User: The target is a bacterial transcriptional regulator of the CarD family.

Target sequence: MVFECGHKVVHKTHGVGEIQGTEILELGGHQQDYYILKIISTGLKVRFPKQSSQQIVRSLVSELEINKIFEIISSPAKSYSMVWNRRKKEFNEKINSGSIFEIAEVYRDLKNKTDGKELSFGEKEMMEKAKARLVSEIAAARSVSDDEISGLIDETKVS

Starting minibinder sequence: SSPIERDLTNIEYEILYLGAFVRGIGKATKKEKKKALKEAQAARKRAESYENVKEEESMEALIAILATTLNVIEYLDRVIEKIRAN

Predicted starting complex, target first:
Amino acid sequence: MVFECGHKVVHKTHGVGEIQGTEILELGGHQQDYYILKIISTGLKVRFPKQSSQQIVRSLVSELEINKIFEIISSPAKSYSMVWNRRKKEFNEKINSGSIFEIAEVYRDLKNKTDGKELSFGEKEMMEKAKARLVSEIAAARSVSDDEISGLIDETKVS
Amino acid sequence: SSPIERDLTNIEYEILYLGAFVRGIGKATKKEKKKALKEAQAARKRAESYENVKEEESMEALIAILATTLNVIEYLDRVIEKIRAN
């Protein structure tokens, strides 16, 4: 797939970005062609190889995928019995998996937690990270504000 | 993935934490700034060691390592600059 400047894609770990152009870097006497992506939320410029683009970036979510995201976040939370360090590792792996649906599961499991306990600082931070990814991807796909999507996500109840 | 790719992934996680710190730097204490600066410098030093990786990796792995190494170094330089300016 060839991307043009201004094209919006979703980086597996950094989220929504806009293609800025390409850069050639030399490696072992060979020229390697890279895309330069500007991450919308941070302004960070991120290089990724053209030849592995499909493993690193994906298209904006479709309306069908958005419907599935809302189905996930409105479903009951999964129960966890493992200690925090292992649970934190699992959640980080999901957030960085490249799957928006796994990110939605992290958000669901933290927001809809059924054990009655308040979220720890680390849990709140992780929930907000997952929410930010959901908001930015949905907002970019629908060409609407982050605040509008944030509101829709906040209003979503377990069904 | 190789040990280098795994450490670069760990550095990317460290960068997300440091990015959040820098966004809130006006509220940070001198002690917190000093700690964050040391963490950023240590991560940068690790990433530097991967710029000259050779032969034990596939060409595909070397291509990915180079891109990730340059990305994290550039970001860490921005973090260090922001901490020192504040």

Expert: All structures and outcomes here are computed rather than measured, with each effect judged by comparing predicted interfaces.

User: With the starting binder as the reference, what does Ala67→Ser in helix 3 do?

Expert: Predicted binding is weaker. The replacement adds a hydroxyl to a small side chain, but neither binder is placed reliably on the target, so contacts cannot explain the difference. Ala67 stays.

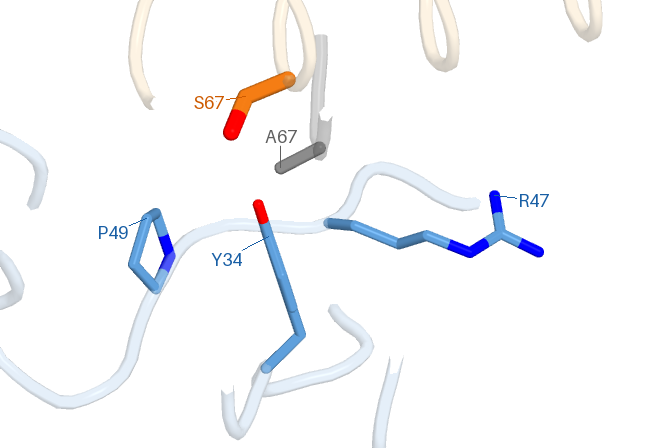
Ala67→Ser is shown with the old side chain in gray, the new one in orange, and target residues Tyr34, Arg47 and Pro49 in blue. These views use one predicted model apiece and draw its polar contacts as dashes; the text follows the consensus of the predictions, so the two can differ.

User: What about Tyr13→Gln in helix 1, together with Leu70→Trp and Asn71→Glu in helix 3?

Expert: The modelled interface deteriorates, and the reference stands. This variant removes one aromatic side chain, introduces another and adds a negative charge. Its position on the target remains uncertain, and no single replacement can be blamed.

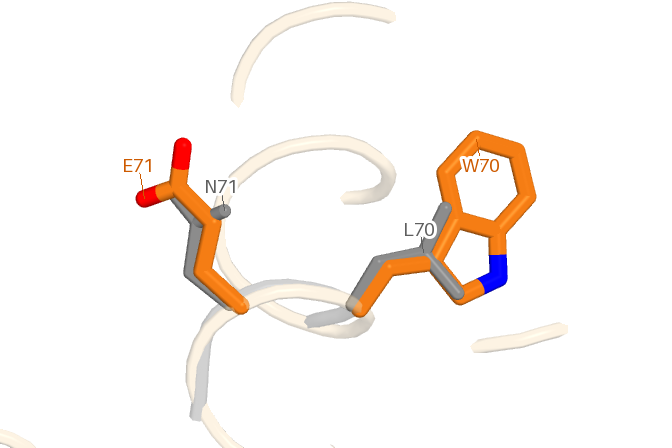
Asn71→Glu and Leu70→Trp are shown with the old binder laid onto the new pose.

User: How does Glu60→Tyr in helix 3 fare?

Expert: It gives weaker predicted binding, so Glu60 is retained. An acidic side chain becomes a bulky aromatic one, but without a dependable pose for either, the cause is unclear.

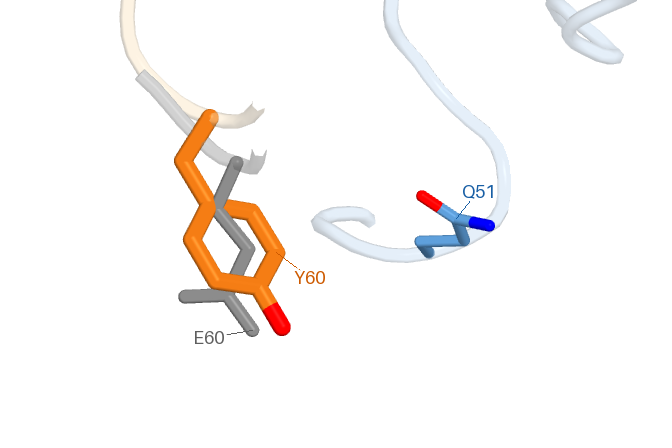
Glu60→Tyr appears with target Gln51.

User: And Glu74→Phe, farther along that helix?

Expert: Here too the modelled interface deteriorates. A carboxylate gives way to a nonpolar ring, though neither design docks consistently enough to show what is lost. The reference keeps Glu74.

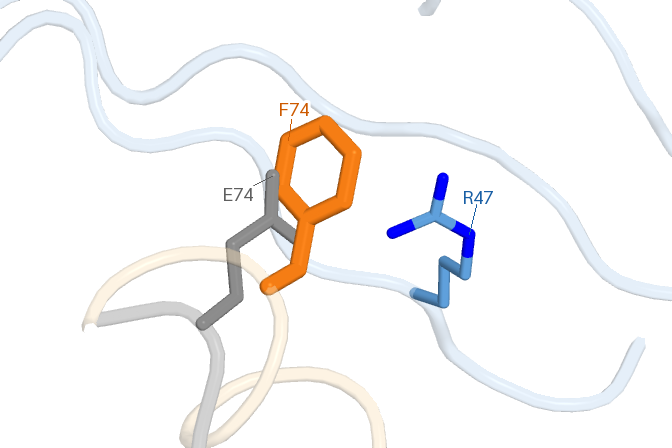
Glu74→Phe is drawn beside target Arg47.

User: What happens with Ile63→Trp, also in helix 3?

Expert: Predicted binding is essentially unchanged. Tryptophan offers more hydrophobic surface than isoleucine, yet the binder's placement is as unsettled as before. The starting design remains the reference.

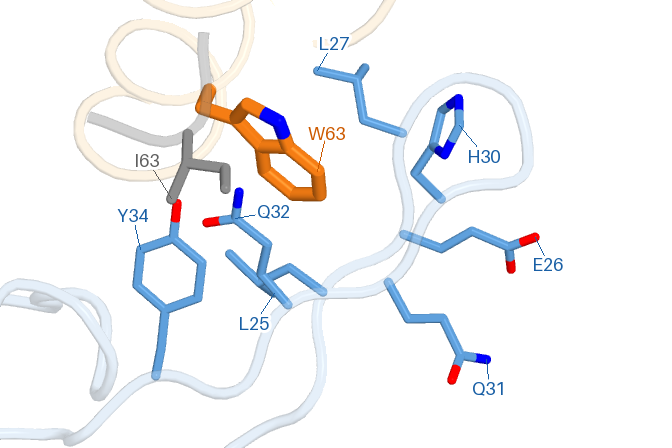
Ile63→Trp is shown among target residues including Leu25, Leu27, His30, Gln32 and Tyr34.

User: What does Tyr75→His in helix 3 do?

Expert: The modelled interface improves greatly. With tyrosine there is no reliable pose, whereas His75 rests against target Leu44 and hydrogen-bonds to the backbone of target Lys45. Both lie in a strand, and the smaller ring probably fits beside it with a nitrogen well placed to reach the backbone. This variant becomes the reference.

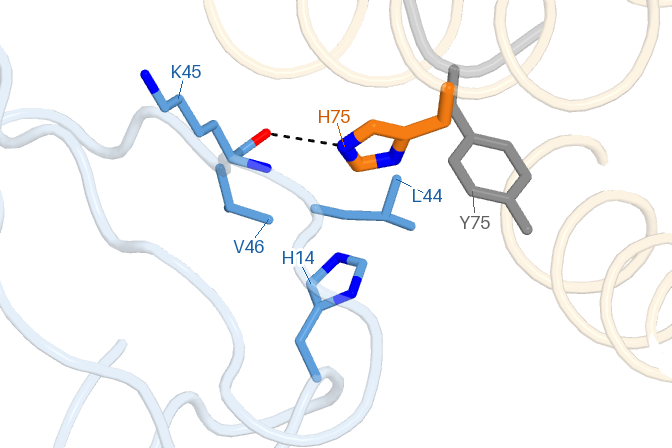
Tyr75→His appears with target His14, Leu44, Lys45 and Val46.

User: How about Gly19→Val in helix 1?

Expert: Predicted binding becomes much stronger. Gly19 has no persistent contact with the target, while Val19 nestles against target Thr42 and Leu44. Its branched, nonpolar side chain plausibly fills a space that glycine leaves empty.

Other contacts shift as well. Binder Glu12 and Tyr13 now meet target Thr13, with Glu12 forming a hydrogen bond. In helix 3, Met59 loses contact with target Leu27, Leu66 leaves target Leu25, and the Ile63 backbone loses its hydrogen bond to target Tyr34. Some of the gain may therefore come from a different seating of the binder. Val19 joins His75 in the reference.

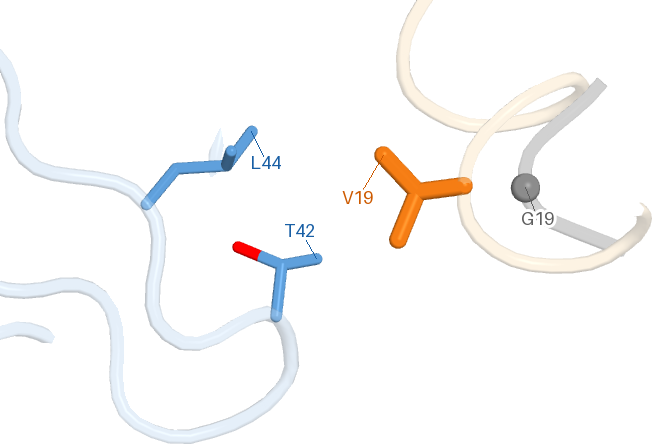
Gly19→Val is drawn with target Thr42 and Leu44.

User: What comes of Arg78→Gln in helix 3?

Expert: The modelled interface holds steady. Arg78 only grazes target Gly43 and Leu44, and glutamine just brushes that same leucine. The position seems peripheral, with little need for a positive charge. The replacement is not carried forward.

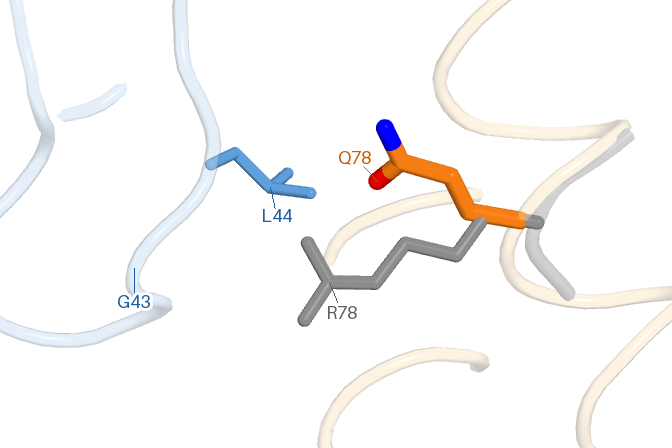
Arg78→Gln is shown near target Gly43 and Leu44.

User: Suppose Tyr17→Asp in helix 1 is combined with Met59→Glu and Ala64→Ile in helix 3?

Expert: Predicted binding is stronger. Tyr17 has no lasting partner on the target, but Asp17 forms a salt bridge with Lys129 in a target helix. Glu59 keeps methionine's contact with target His30 and adds a hydrogen bond to it. Ala64 scarcely reaches target Pro49 and Ser52, whereas the larger Ile64 sits against that serine.

Nearby, binder Glu60 settles against target Ser52 and hydrogen-bonds to it and to target Gln55, while binder Ala67 loses contact with target Pro49. Charge pairing, hydrogen bonding and closer packing could all contribute, but their shares cannot be separated. All three replacements enter the reference.

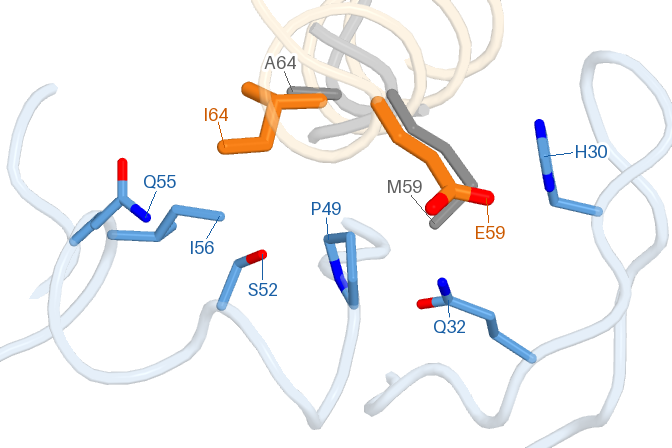
Ala64→Ile and Met59→Glu appear with target residues including His30, Pro49, Ser52 and Gln55.

User: What about Glu12→Lys and Tyr13→Asn in helix 1, with Glu74→Asp in helix 3?

Expert: The modelled interface deteriorates sharply. In the reference, Glu12 touches and hydrogen-bonds to Thr13 in a target loop. Binder Tyr13 lies against target Thr13 and Asn96 and hydrogen-bonds to the latter's backbone. Neither Lys12 nor Asn13 holds a stable target contact, although Asp74 preserves glutamate's salt bridge with target Arg47.

Binder Val19 also comes away from target Thr42 and Leu44, and Glu59 loses its hydrogen bond to target His30. New hydrogen bonds, from the binder's Ile63 backbone to target Tyr34 and from Asn71 to target Arg47, do not compensate. The pattern suggests that helix 1 loses its grip, though it singles out no replacement. None is kept.

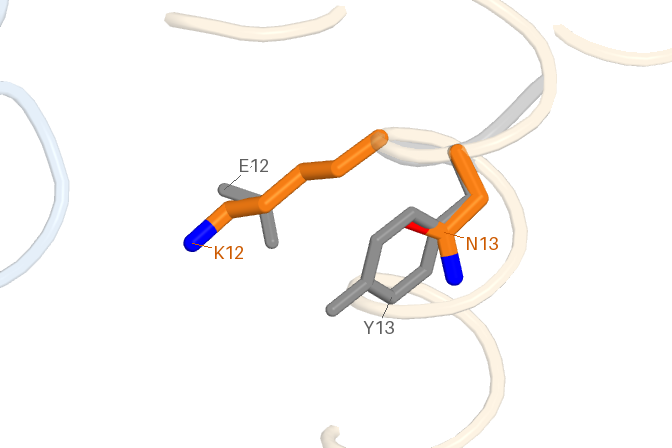
Tyr13→Asn and Glu12→Lys are shown with the old binder superimposed on the new pose.

User: What does Glu12→Met do by itself?

Expert: It makes predicted binding much weaker. Methionine leans on target His14 in place of Thr13 and cannot reproduce the carboxylate's hydrogen bond. Binder Tyr13 also leaves target Thr13, Glu60 loses its packing against target Ser52, and Ile63 parts from target His30, while Leu70 gains target Leu27. The Glu12 hydrogen bond may help align the wider interface. Glu12 stays.

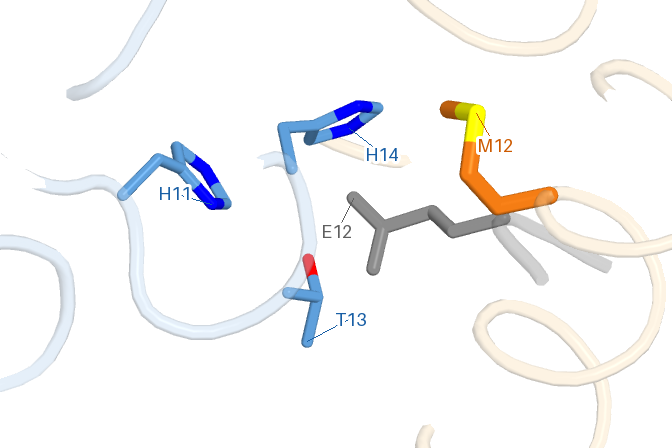
Glu12→Met is drawn with target His11, Thr13 and His14.

User: And Glu12→Phe?

Expert: Again the modelled interface deteriorates severely. The ring meets target His14 and Leu44, and binder His75 gains packing against target Lys45, but the hydrogen bond to target Thr13 is gone. Binder Tyr13 no longer rests against target Thr13 or Asn96, and Val19 loses target Thr42. Together with the methionine variant, this suggests that hydrophobic contact is a poor substitute for glutamate's polar interaction with the loop. The reference is unaltered.

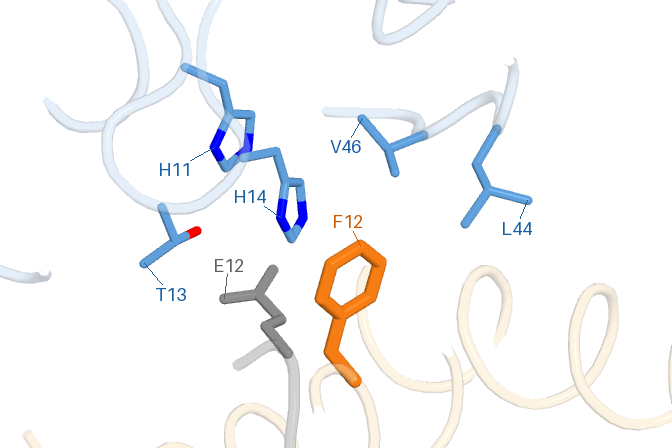
Glu12→Phe appears with target His11, Thr13, His14, Leu44 and Val46.

User: How does Leu70→Lys in helix 3 compare?

Expert: Predicted binding stays about level. Leucine lies against target Arg47, and lysine keeps that contact while also reaching target Leu27, presumably through its long hydrocarbon stem. Meanwhile, packing is lost between binder Glu60 and target Ser52, and between binder Ile63 and target Tyr34. The gains and losses may cancel, and Leu70 remains.

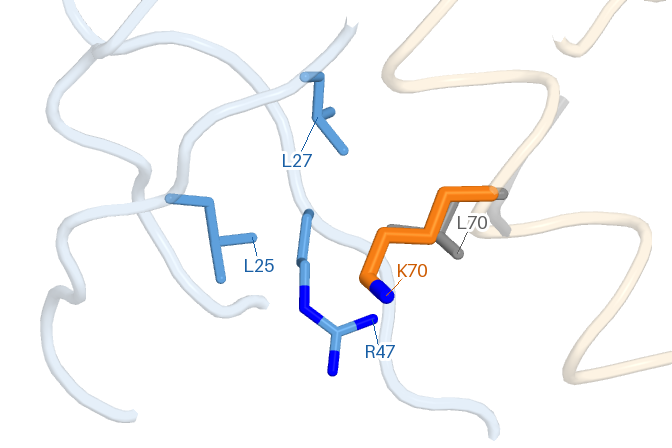
Leu70→Lys is shown with target Leu25, Leu27 and Arg47.

User: What is the effect of Glu60→Ile?

Expert: There is no appreciable change in predicted binding. Glu60 touches target Ser52 and hydrogen-bonds to it and to target Gln55, whereas isoleucine only skims those residues and target Gln51. These bonds apparently add little, perhaps because water can satisfy the same groups. The reference keeps Glu60.

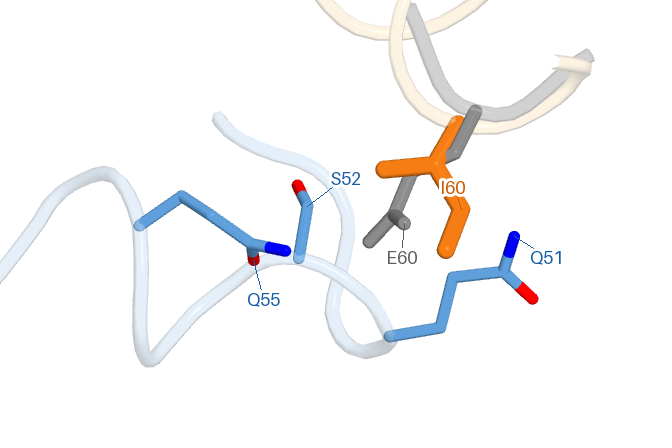
Glu60→Ile is drawn near target Gln51, Ser52 and Gln55.

User: What about Ile15→Val and Arg23→Gln in helix 1, plus Leu70→Tyr in helix 3?

Expert: The modelled interface is about as good as before. Residue 15 hardly reaches target Leu44 in either form. Arg23 rests on target Thr42 and hydrogen-bonds to the backbone of target Ser41, while the shorter glutamine makes only glancing contact with them. Tyr70 keeps leucine's contact with target Arg47 and extends across target Leu25 and Leu27.

Binder Leu62, Leu66 and Ala67 gain contacts with target His30, Gly28 and Pro49, respectively. However, binder Glu59 lets go of target His30, and Glu60 loses its hydrogen bond to target Ser52. Opposing effects could be hidden in this combination, which is not adopted.

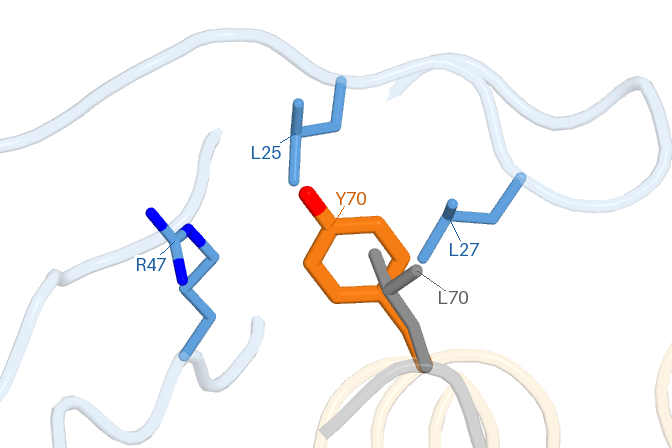
Leu70→Tyr appears with target Leu25, Leu27 and Arg47.

User: Which design is best overall?

Expert: It is the reference carrying Tyr17→Asp, Gly19→Val, Met59→Glu, Ala64→Ile and Tyr75→His. Its predicted binding is much stronger than the starting design's, and its interface is modelled with confidence.

Final sequence: SSPIERDLTNIEYEILDLVAFVRGIGKATKKEKKKALKEAQAARKRAESYENVKEEESEEALIIILATTLNVIEHLDRVIEKIRAN

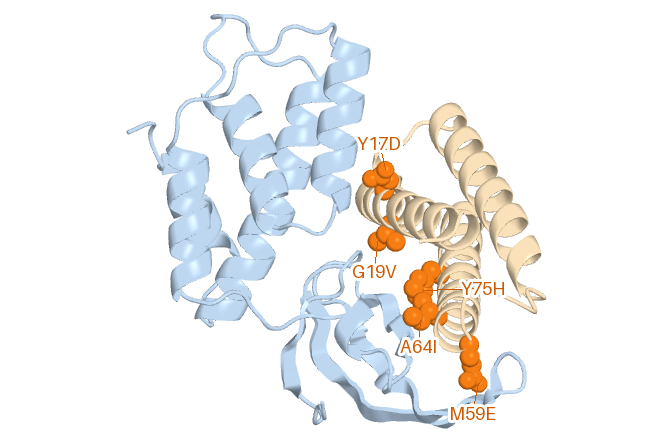
The whole final complex is shown with the target in pale blue, the binder in pale orange, and side chains that differ from the start as orange spheres.

User: What does this target want from a binder?

Expert: The predictions favor helices 1 and 3 meeting around target Leu44. The clearest preferences are histidine at binder position 75, bonding to the strand backbone, a compact hydrophobic side chain such as valine at 19, and glutamate at 12, bonding to target Thr13.

Binder Asp17, Glu59 and Ile64 are favored as a group, offering a negative charge to target Lys129, a hydrogen bond to target His30 and bulk beside target Ser52. The modelled interface also uses the binder's aromatic Tyr13 at target Thr13 and Asn96, nonpolar Ile63 against the target's strands, and polar Asn71 and acidic Glu74 at target Arg47, though their individual worth is less certain.

Binder positions 60, 70 and 78 tolerate some replacements without benefit, so an extra contact need not mean stronger predicted binding. In the poorly placed starting design, Ser67, Tyr60, Phe74 and the combination of Gln13, Trp70 and Glu71 are disfavored. Above all, the predictions argue against glycine at 19, tyrosine at 75, and trading the glutamate at 12 for a hydrophobic side chain.